Fitting an antibody to the helical surface of a bAvd-like protein

A helical surface that mixes greasy side chains with charged and polar ones poses a chemical problem: a binder must cover the former without stranding the latter away from water and hydrogen-bond partners. The target here, a bacterial bAvd-like domain-containing protein (possibly just one domain of it), presented such a surface to an antibody Fv. All structures and binding effects below were computed, and only experiments could confirm them.

Target sequence: MKESPLFAKSYDFIRWLIPQTVKFPRNQRFVVTERLQTTAMDFMECLYQATDKTQQTNALKQADIKLKQLRFYLRLSHDLTLLDTRRFEHASLLLEEVGRLLGGWCKSTV

Starting antibody: VH: EVQLVESGGGLVQPGGSLRLSCAASGFTISKYEMHWVRQAPGKGLEWVGWIHPRWGVTNYADSVKGRFTISADTSKNTAYLQMNSLRAEDTAVYYCARVDLKLTSSGHLVFIITYWGQGTLVTVSS VL: DIQMTQSPSSLSASVGDRVTITCRASQDISILLAWYQQKPGKAPKLLIYSADDLQSGVPSRFSGSGSGTDFTLTISSLQPEDFATYYCQQALDYTVTFGQGTKVEIK

Folding the sequences together gives this model.
């Protein structure tokens, strides 16, 4: 499989995200960390499924939904003071690039 | 059974190049971060870099950035470390290693170096 | 970079002794710490991950504790096969760093 910027940037985001969510306070880790880690893994699974042409349209729709959920949980994490402003801005920049690349893929397949 | 076998080590002059191989069996490397870690004689462990073969993502230690390149051939289930502009301080046993995404007892995911190869010796000397 | 400092650098102990090795991180890494054992001439082997989770197949005499910046590896009753060097490793960053190692010698 050829590397694409979307897959590389998405993995970069997840590789950064997973350890950061383990730093959340213990009482928040069961709920907030679980949601962030699960949604991030589901997003990558959707991208992988989108490489199969028979699943591509639905997989890209699901990827977009997961990306929106990730943005929501990151904002919630910042609002709850689980991520400081610097880390939230870093995550937001990474997801902005992922979203731009995903949007490009979606346009090329509609 | 997971196995990692490094090869390609040997004696090389300063400024030279060498390519190490890490042949994997018992799993498909495309699904895992594959790391290189080195150990100078009588010294501790020093991380070199990693690749995720499926996604093509790489990261390198500052000490090797620009001189070393990690690659993979998923059809051969093998990772590679290309070492250029070698220096005496690059003399070490080079290990390849697989990182797993493990579940903690508290139910979280973490990235952990879990399996190691036996290593291959690189000596950089006149 | 996150620096990892181990103490002591080496120790000698008798079979049956309780051995304690410490690891200090230069910043808060929560529970994101692993311990490895390396016997002479062999590759490292994972003992403990996420500070206190024992890797499958590792004897129960090994245990880990700690959070934040201070971590401890304990061998409750040292055995002859535990002669080795032990390394801690921070798992927070995707750029990996190890402690300098602690050599355990059996008297």
């Amino acid at each position: 499989m050829k590397e694409s910027p979307l897959f590389a940037k998405s993995y970069d985001f997840i590789r950064w995200l997973i350890p950061q969510t383990v730093k959340f306070p213990r009482n928040q880790r069961f709920v907030v960390t679980e949601r962030l880690q699960t949604t991030a893994m589901d997003f990558m699974e959707c991208l992988y499924q989108a490489t199969d042409k028979t699943q591509q349209t639905n997989a890209l729709k699901q990827a977009d939904i997961k990306l929106k959920q990730l943005r929501f949980y990151l904002r919630l994490s910042h609002d709850l003071t689980l991520l400081d402003t610097r880390r939230f801005e870093h995550a937001s920049l990474l997801l902005e690039e992922v979203g731009r690349l995903l949007g490009g893929w979606c346009k090329s397949t509609v | 059974e997971v196995q990692l076998v490094e090869s390609g080590g040997g004696l090389v002059q300063p400024g030279g190049s060498l390519r190490l191989s890490c042949a994997a069996s018992g799993f498909t490397i495309s699904k895992y971060e594959m790391h290189w870690v080195r150990q100078a004689p009588g010294k501790g462990l020093e991380w070199v870099g990693w690749i995720h073969p499926r996604w093509g993502v790489t990261n390198y230690a500052d000490s090797v950035k620009g001189r070393f390149t990690i690659s993979a051939d998923t059809s051969k289930n093998t990772a590679y470390l290309q070492m250029n502009s070698l220096r005496a301080e690059d003399t070490a046993v080079y290990y390849c290693a697989r990182v797993d995404l493990k579940l903690t007892s508290s139910g979280h995911l973490v990235f952990i170096i879990t399996y190691w190869g036996q290593g291959t010796l690189v000596t950089v000397s006149s | 970079d996150i620096q990892m400092t181990q103490s002591p650098s080496s120790l000698s102990a008798s079979v049956g002794d309780r051995v304690t090795i410490t690891c200090r991180a230069s910043q808060d890494i929560s529970i994101l710490l692993a311990w490895y054992q390396q016997k002479p001439g062999k590759a490292p082997k994972l003992l403990i991950y996420s500070a206190d989770d024992l890797q499958s197949g590792v004897p129960s005499r090994f245990s880990g504790s700690g959070s934040g910046t201070d971590f401890t590896l304990t061998i409750s009753s040292l055995q002859p096969e535990d002669f080795a060097t032990y390394y801690c490793q921070q798992a927070l960053d995707y750029t990996v760093t190890f402690g300098q190692g602690t050599k355990v010698e059996i008297k």

Residues are numbered sequentially along each chain, not by a standard antibody scheme. At the start, heavy-chain Glu33 formed a hydrogen bond with target Tyr11 and a salt bridge with target Arg15. The heavy-chain CDR-H2 loop gathered around Tyr11, CDR-H3 reached across target Ile18, Gln37 and Met41, and the light chain covered target Pro19, Val22 and Lys23. Each mutant was made from the running best and compared with it.

Heavy-chain L109W, in CDR-H3, was predicted to boost binding greatly. Leu109 had rested against target Gln37 and hydrogen-bonded to it through its own backbone. Tryptophan kept that bond and lay against target Met41. A broad indole ring suits methionine's flexible, polarizable side chain, which may explain the gain. This mutant became the running best.

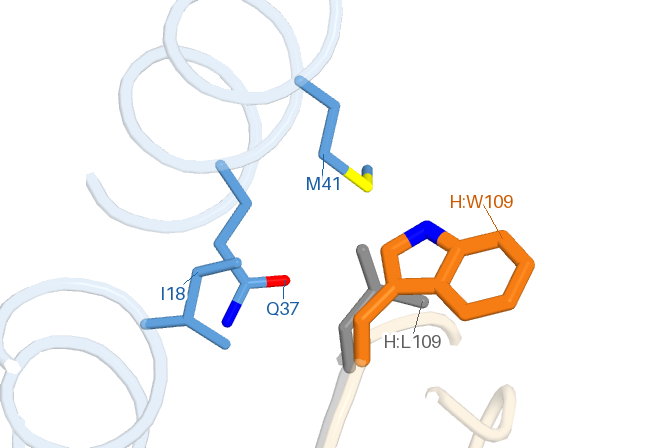
Heavy-chain L109W beside target Ile18, Gln37 and Met41, with the old side chain gray, the new one orange and target residues blue. Dashes in these pictures mark polar contacts in a single prediction; a bond that most other predictions lack is treated as absent in the text.

Heavy-chain L101F, in the same loop, ranked far worse. Leu101 had touched target Ile18, and phenylalanine reached both Ile18 and Met41, but the backbone hydrogen bond from heavy-chain Trp109 to target Gln37 disappeared. A second ring near Met41 may have crowded the loop, showing how an added contact can come at a neighbor's expense. Leucine stayed.

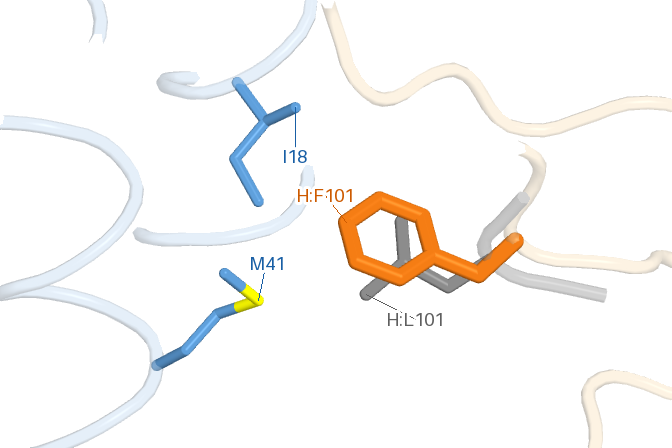
Heavy-chain L101F with target Ile18 and Met41.

Heavy-chain P53T + V57L, both in CDR-H2, were predicted to diminish binding. Neither proline nor threonine at 53 made lasting contact with the target. Leucine at 57 kept valine's contacts with target Ala8 and Tyr11 and extended to Asp12. Hydrocarbon beside a carboxylate could be costly, as could losing proline's restraint on the loop, but the two effects could not be separated. Neither replacement was kept.

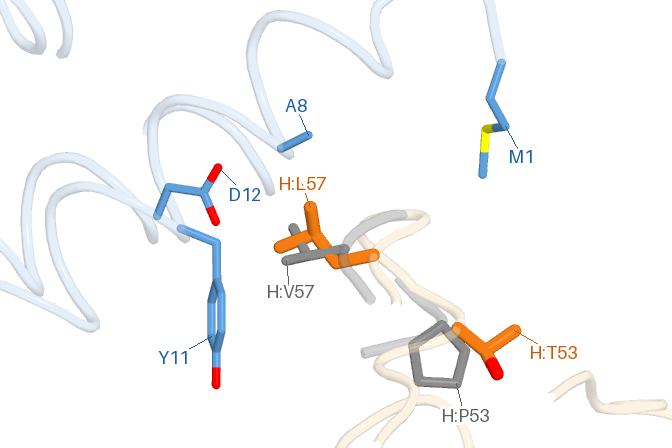
Heavy-chain P53T + V57L with target Ala8, Tyr11 and Asp12.

With heavy-chain H52Y, the design ranked worse. Like histidine, the new tyrosine touched target Tyr11, but its heavy-chain neighbors shifted. Trp55 gained target Ala8, yet both it and Glu33 lost their packing against Tyr11, and Leu101 lost target Ile18. The larger ring probably disturbed a closely fitted cluster, and histidine was retained.

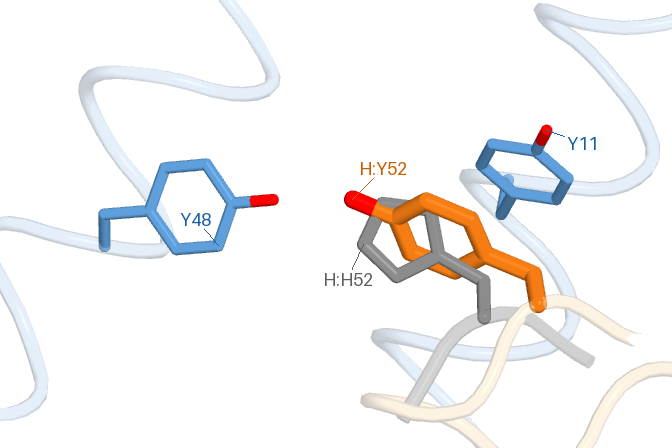
Heavy-chain H52Y with target Tyr11 and Tyr48.

Light-chain S30P, in CDR-L1, was predicted to diminish binding. Ser30 had hydrogen-bonded to the backbone of target Val22 while touching Lys23. Proline preserved only the Lys23 contact. It has neither a hydroxyl nor a backbone NH to donate, so the lost bond was a likely cause. Serine remained.

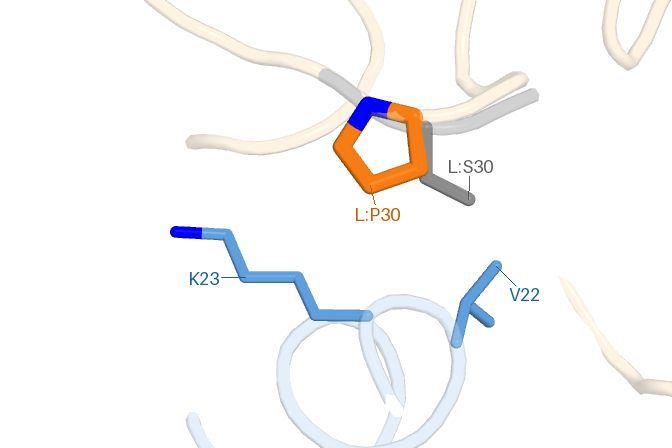
Light-chain S30P with target Val22 and Lys23.

The single replacement heavy-chain V57M ranked worse and was dropped. Valine had contacted target Ala8 and Tyr11, whereas methionine held Tyr11 but traded Ala8 for Asp12. As with leucine, a longer nonpolar side chain had arrived beside a carboxylate it could not satisfy, suggesting a poor chemical match.

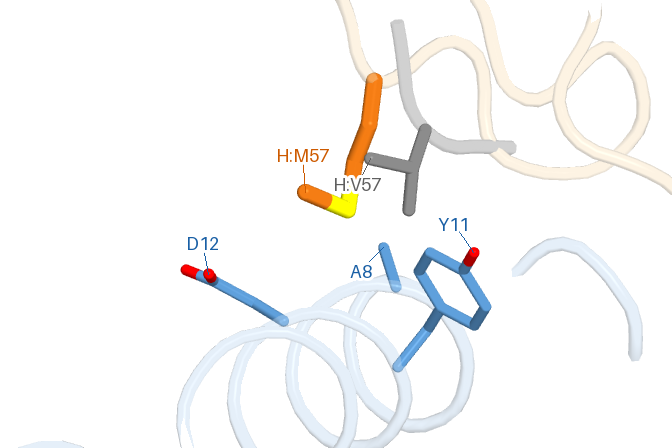
Heavy-chain V57M with target Ala8, Tyr11 and Asp12.

For light-chain L32F, the prediction was sharply diminished binding. Leu32, in CDR-L1, had nestled against target Pro19 and Val22. The mutant could not be placed reliably on the target, so its contacts were unknown. A rigid ring may simply have been too bulky there. The running best kept its leucine.

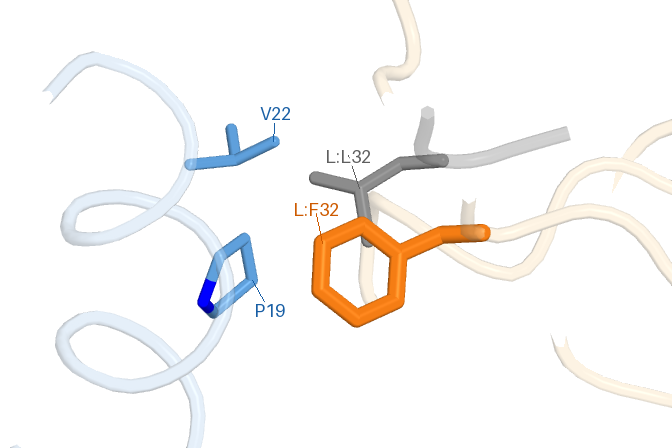
Light-chain L32F with target Pro19 and Val22.

Heavy-chain H108V, in CDR-H3, ranked better. His108 had touched target Arg29 and Thr33 and hydrogen-bonded to the Arg29 backbone. Valine gave up that bond, kept Thr33 and picked up target Val22. A compact nonpolar group perhaps fitted this patch well enough to outweigh the bond, since burying a polar ring also costs its interactions with water. The replacement joined Trp109 in the running best.

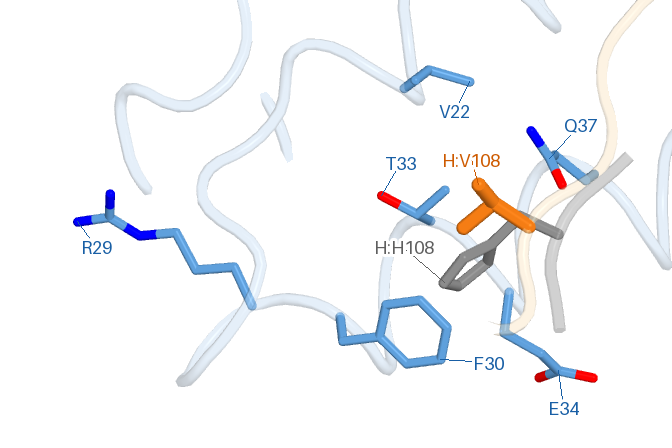
Heavy-chain H108V with target Val22, Arg29 and Thr33 and nearby residues.

Heavy-chain F111T + light-chain S30L ranked far worse. Phe111 had spanned target Arg15, Ile18 and Pro19, and Ser30 had supplied the hydrogen bond to the Val22 backbone. No trustworthy arrangement of the complex emerged for this mutant. Threonine offers much less surface than phenylalanine, and leucine lacks serine's hydroxyl, so either or both could have been responsible. Both were discarded.

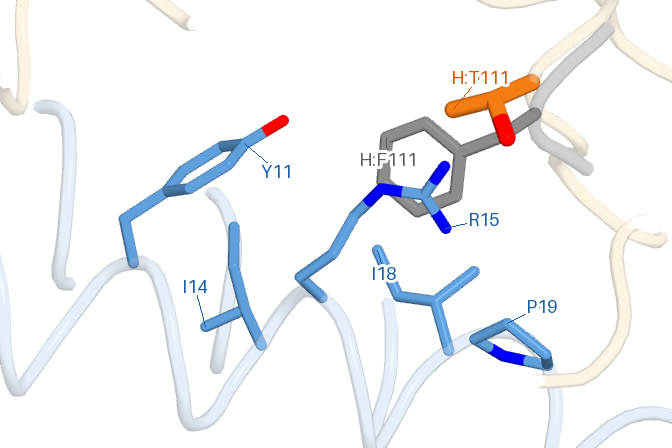
Heavy-chain F111T laid onto the earlier design's pose, with target Arg15, Ile18 and Pro19 and nearby residues.

Heavy-chain S106N + G107T left predicted binding about the same. In this stretch of CDR-H3, Ser106 had only grazed target Phe30, and Gly107 had no persistent contact. Asn106 brushed target Arg26 and Arg29, while Thr107 brushed Phe30. Such glancing encounters probably contributed little, and the pair was not adopted.

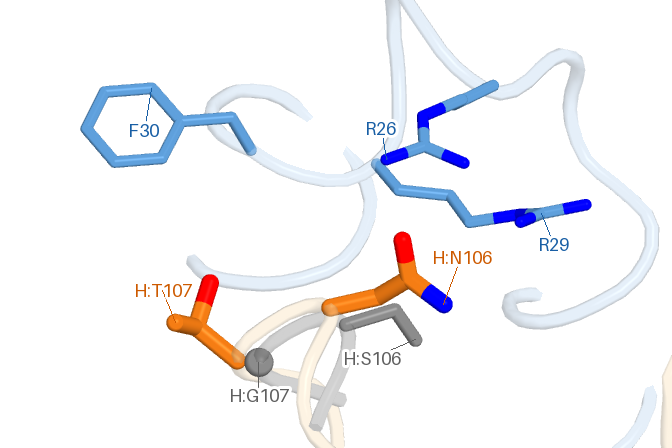
Heavy-chain S106N + G107T with target Arg26, Arg29 and Phe30.

Heavy-chain V57S + light-chain Y94P were predicted to boost binding. Serine kept valine's contacts with target Ala8 and Tyr11 and added a hydrogen bond to Asp12. In CDR-L3, proline touched target Arg15 as tyrosine had, and elsewhere heavy-chain Trp55 gained target Leu47. A small hydroxyl-bearing side chain is a natural partner for a carboxylate, and proline may have stiffened its loop, but neither replacement was tested alone. Both were carried into the running best.

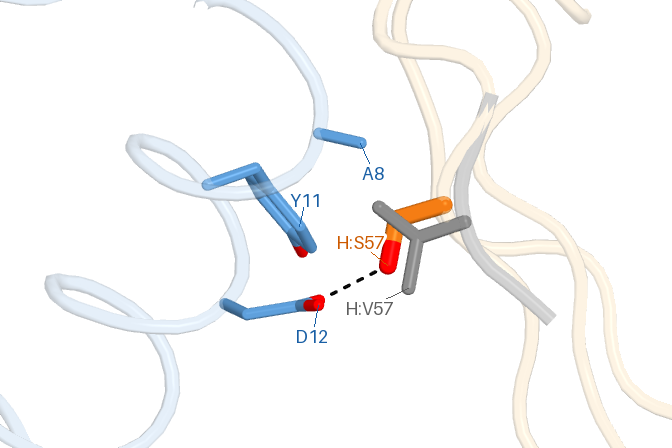
Heavy-chain V57S with target Ala8, Tyr11 and Asp12.

Heavy-chain S57D ranked worse. Aspartate still touched target Ala8 and Tyr11, but in place of serine's hydrogen bond it set a negative charge close to Asp12. Repulsion and the lost bond plausibly explained the decline: polarity alone was apparently not enough. Serine was kept.

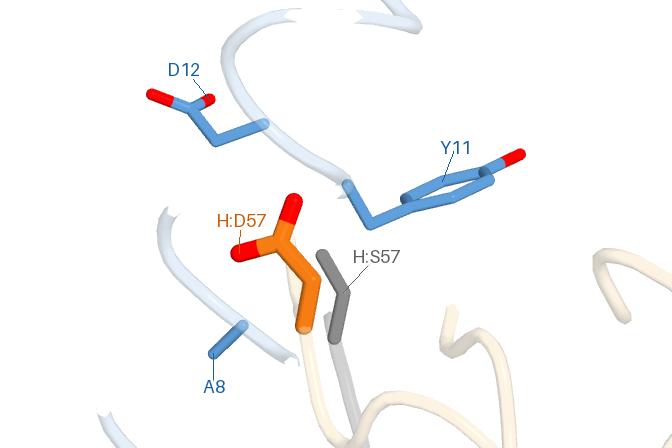
Heavy-chain S57D with target Ala8, Tyr11 and Asp12.

Diminished binding was predicted for heavy-chain H52F. Phenylalanine maintained histidine's contact with target Tyr11, and light-chain Leu92 gained target Gln20. However, heavy-chain Glu33 no longer packed against Tyr11, and heavy-chain Trp55 lost target Leu47. Tyrosine and phenylalanine had now both disturbed Glu33, which pointed to ring size or the loss of histidine's nitrogens more than to tyrosine's hydroxyl. Histidine stayed.

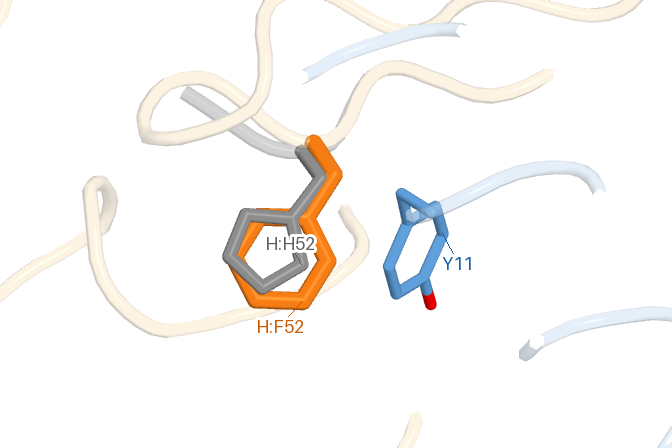
Heavy-chain H52F with target Tyr11.

Heavy-chain S106T ranked about level with the running best. Serine had skimmed target Arg29 and Phe30, and threonine skimmed only Phe30. An extra methyl group seemed to matter little at the edge of the interface, and it was not carried forward.

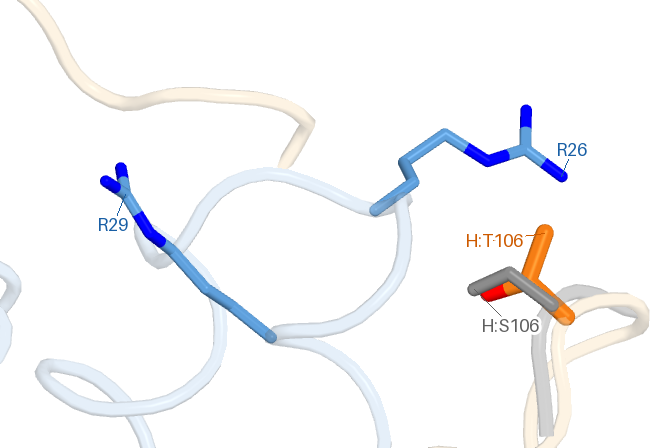
Heavy-chain S106T with target Arg26 and Arg29.

The overall best design therefore carried heavy-chain V57S + H108V + L109W and light-chain Y94P. It ranked far better than the start, and its interface was modelled with confidence.

Final antibody: VH: EVQLVESGGGLVQPGGSLRLSCAASGFTISKYEMHWVRQAPGKGLEWVGWIHPRWGSTNYADSVKGRFTISADTSKNTAYLQMNSLRAEDTAVYYCARVDLKLTSSGVWVFIITYWGQGTLVTVSS VL: DIQMTQSPSSLSASVGDRVTITCRASQDISILLAWYQQKPGKAPKLLIYSADDLQSGVPSRFSGSGSGTDFTLTISSLQPEDFATYYCQQALDPTVTFGQGTKVEIK

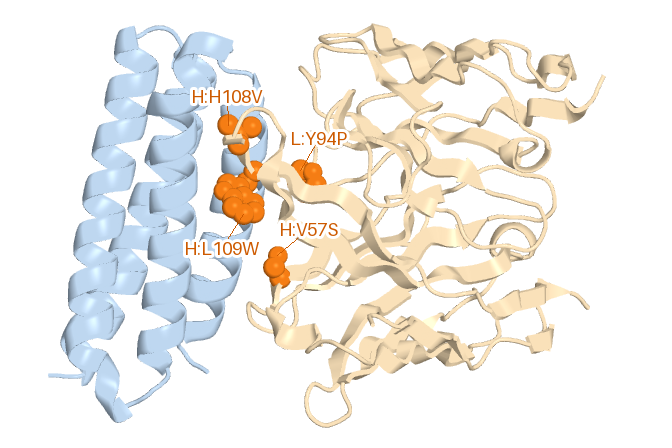
The whole final complex, with the target pale blue, the antibody pale orange and the side chains that differ from the start shown as orange spheres.

For this target, the predictions favored a large aromatic side chain at heavy-chain 109 against target Met41, with its backbone bond to Gln37 intact, and a compact nonpolar one at heavy-chain 108 near target Val22 and Thr33. They preferred leucine to phenylalanine at heavy-chain 101 and light-chain 32, histidine to larger rings at heavy-chain 52, and a hydrogen-bond donor at light-chain 30 for the target Val22 backbone. Beside target Asp12, they favored a small neutral donor at heavy-chain 57, although its gain came together with light-chain Pro94.

Heavy-chain Glu33, Trp50 and Trp55 around target Tyr11, and Phe111 over target Arg15, Ile18 and Pro19, also carried the modelled interface, though none was replaced on its own. Heavy-chain 106 and 107 appeared tolerant of the modest changes tried. The predictions argued against long greasy side chains or negative charge next to target Asp12, and against added bulk that displaced a neighbor's contacts.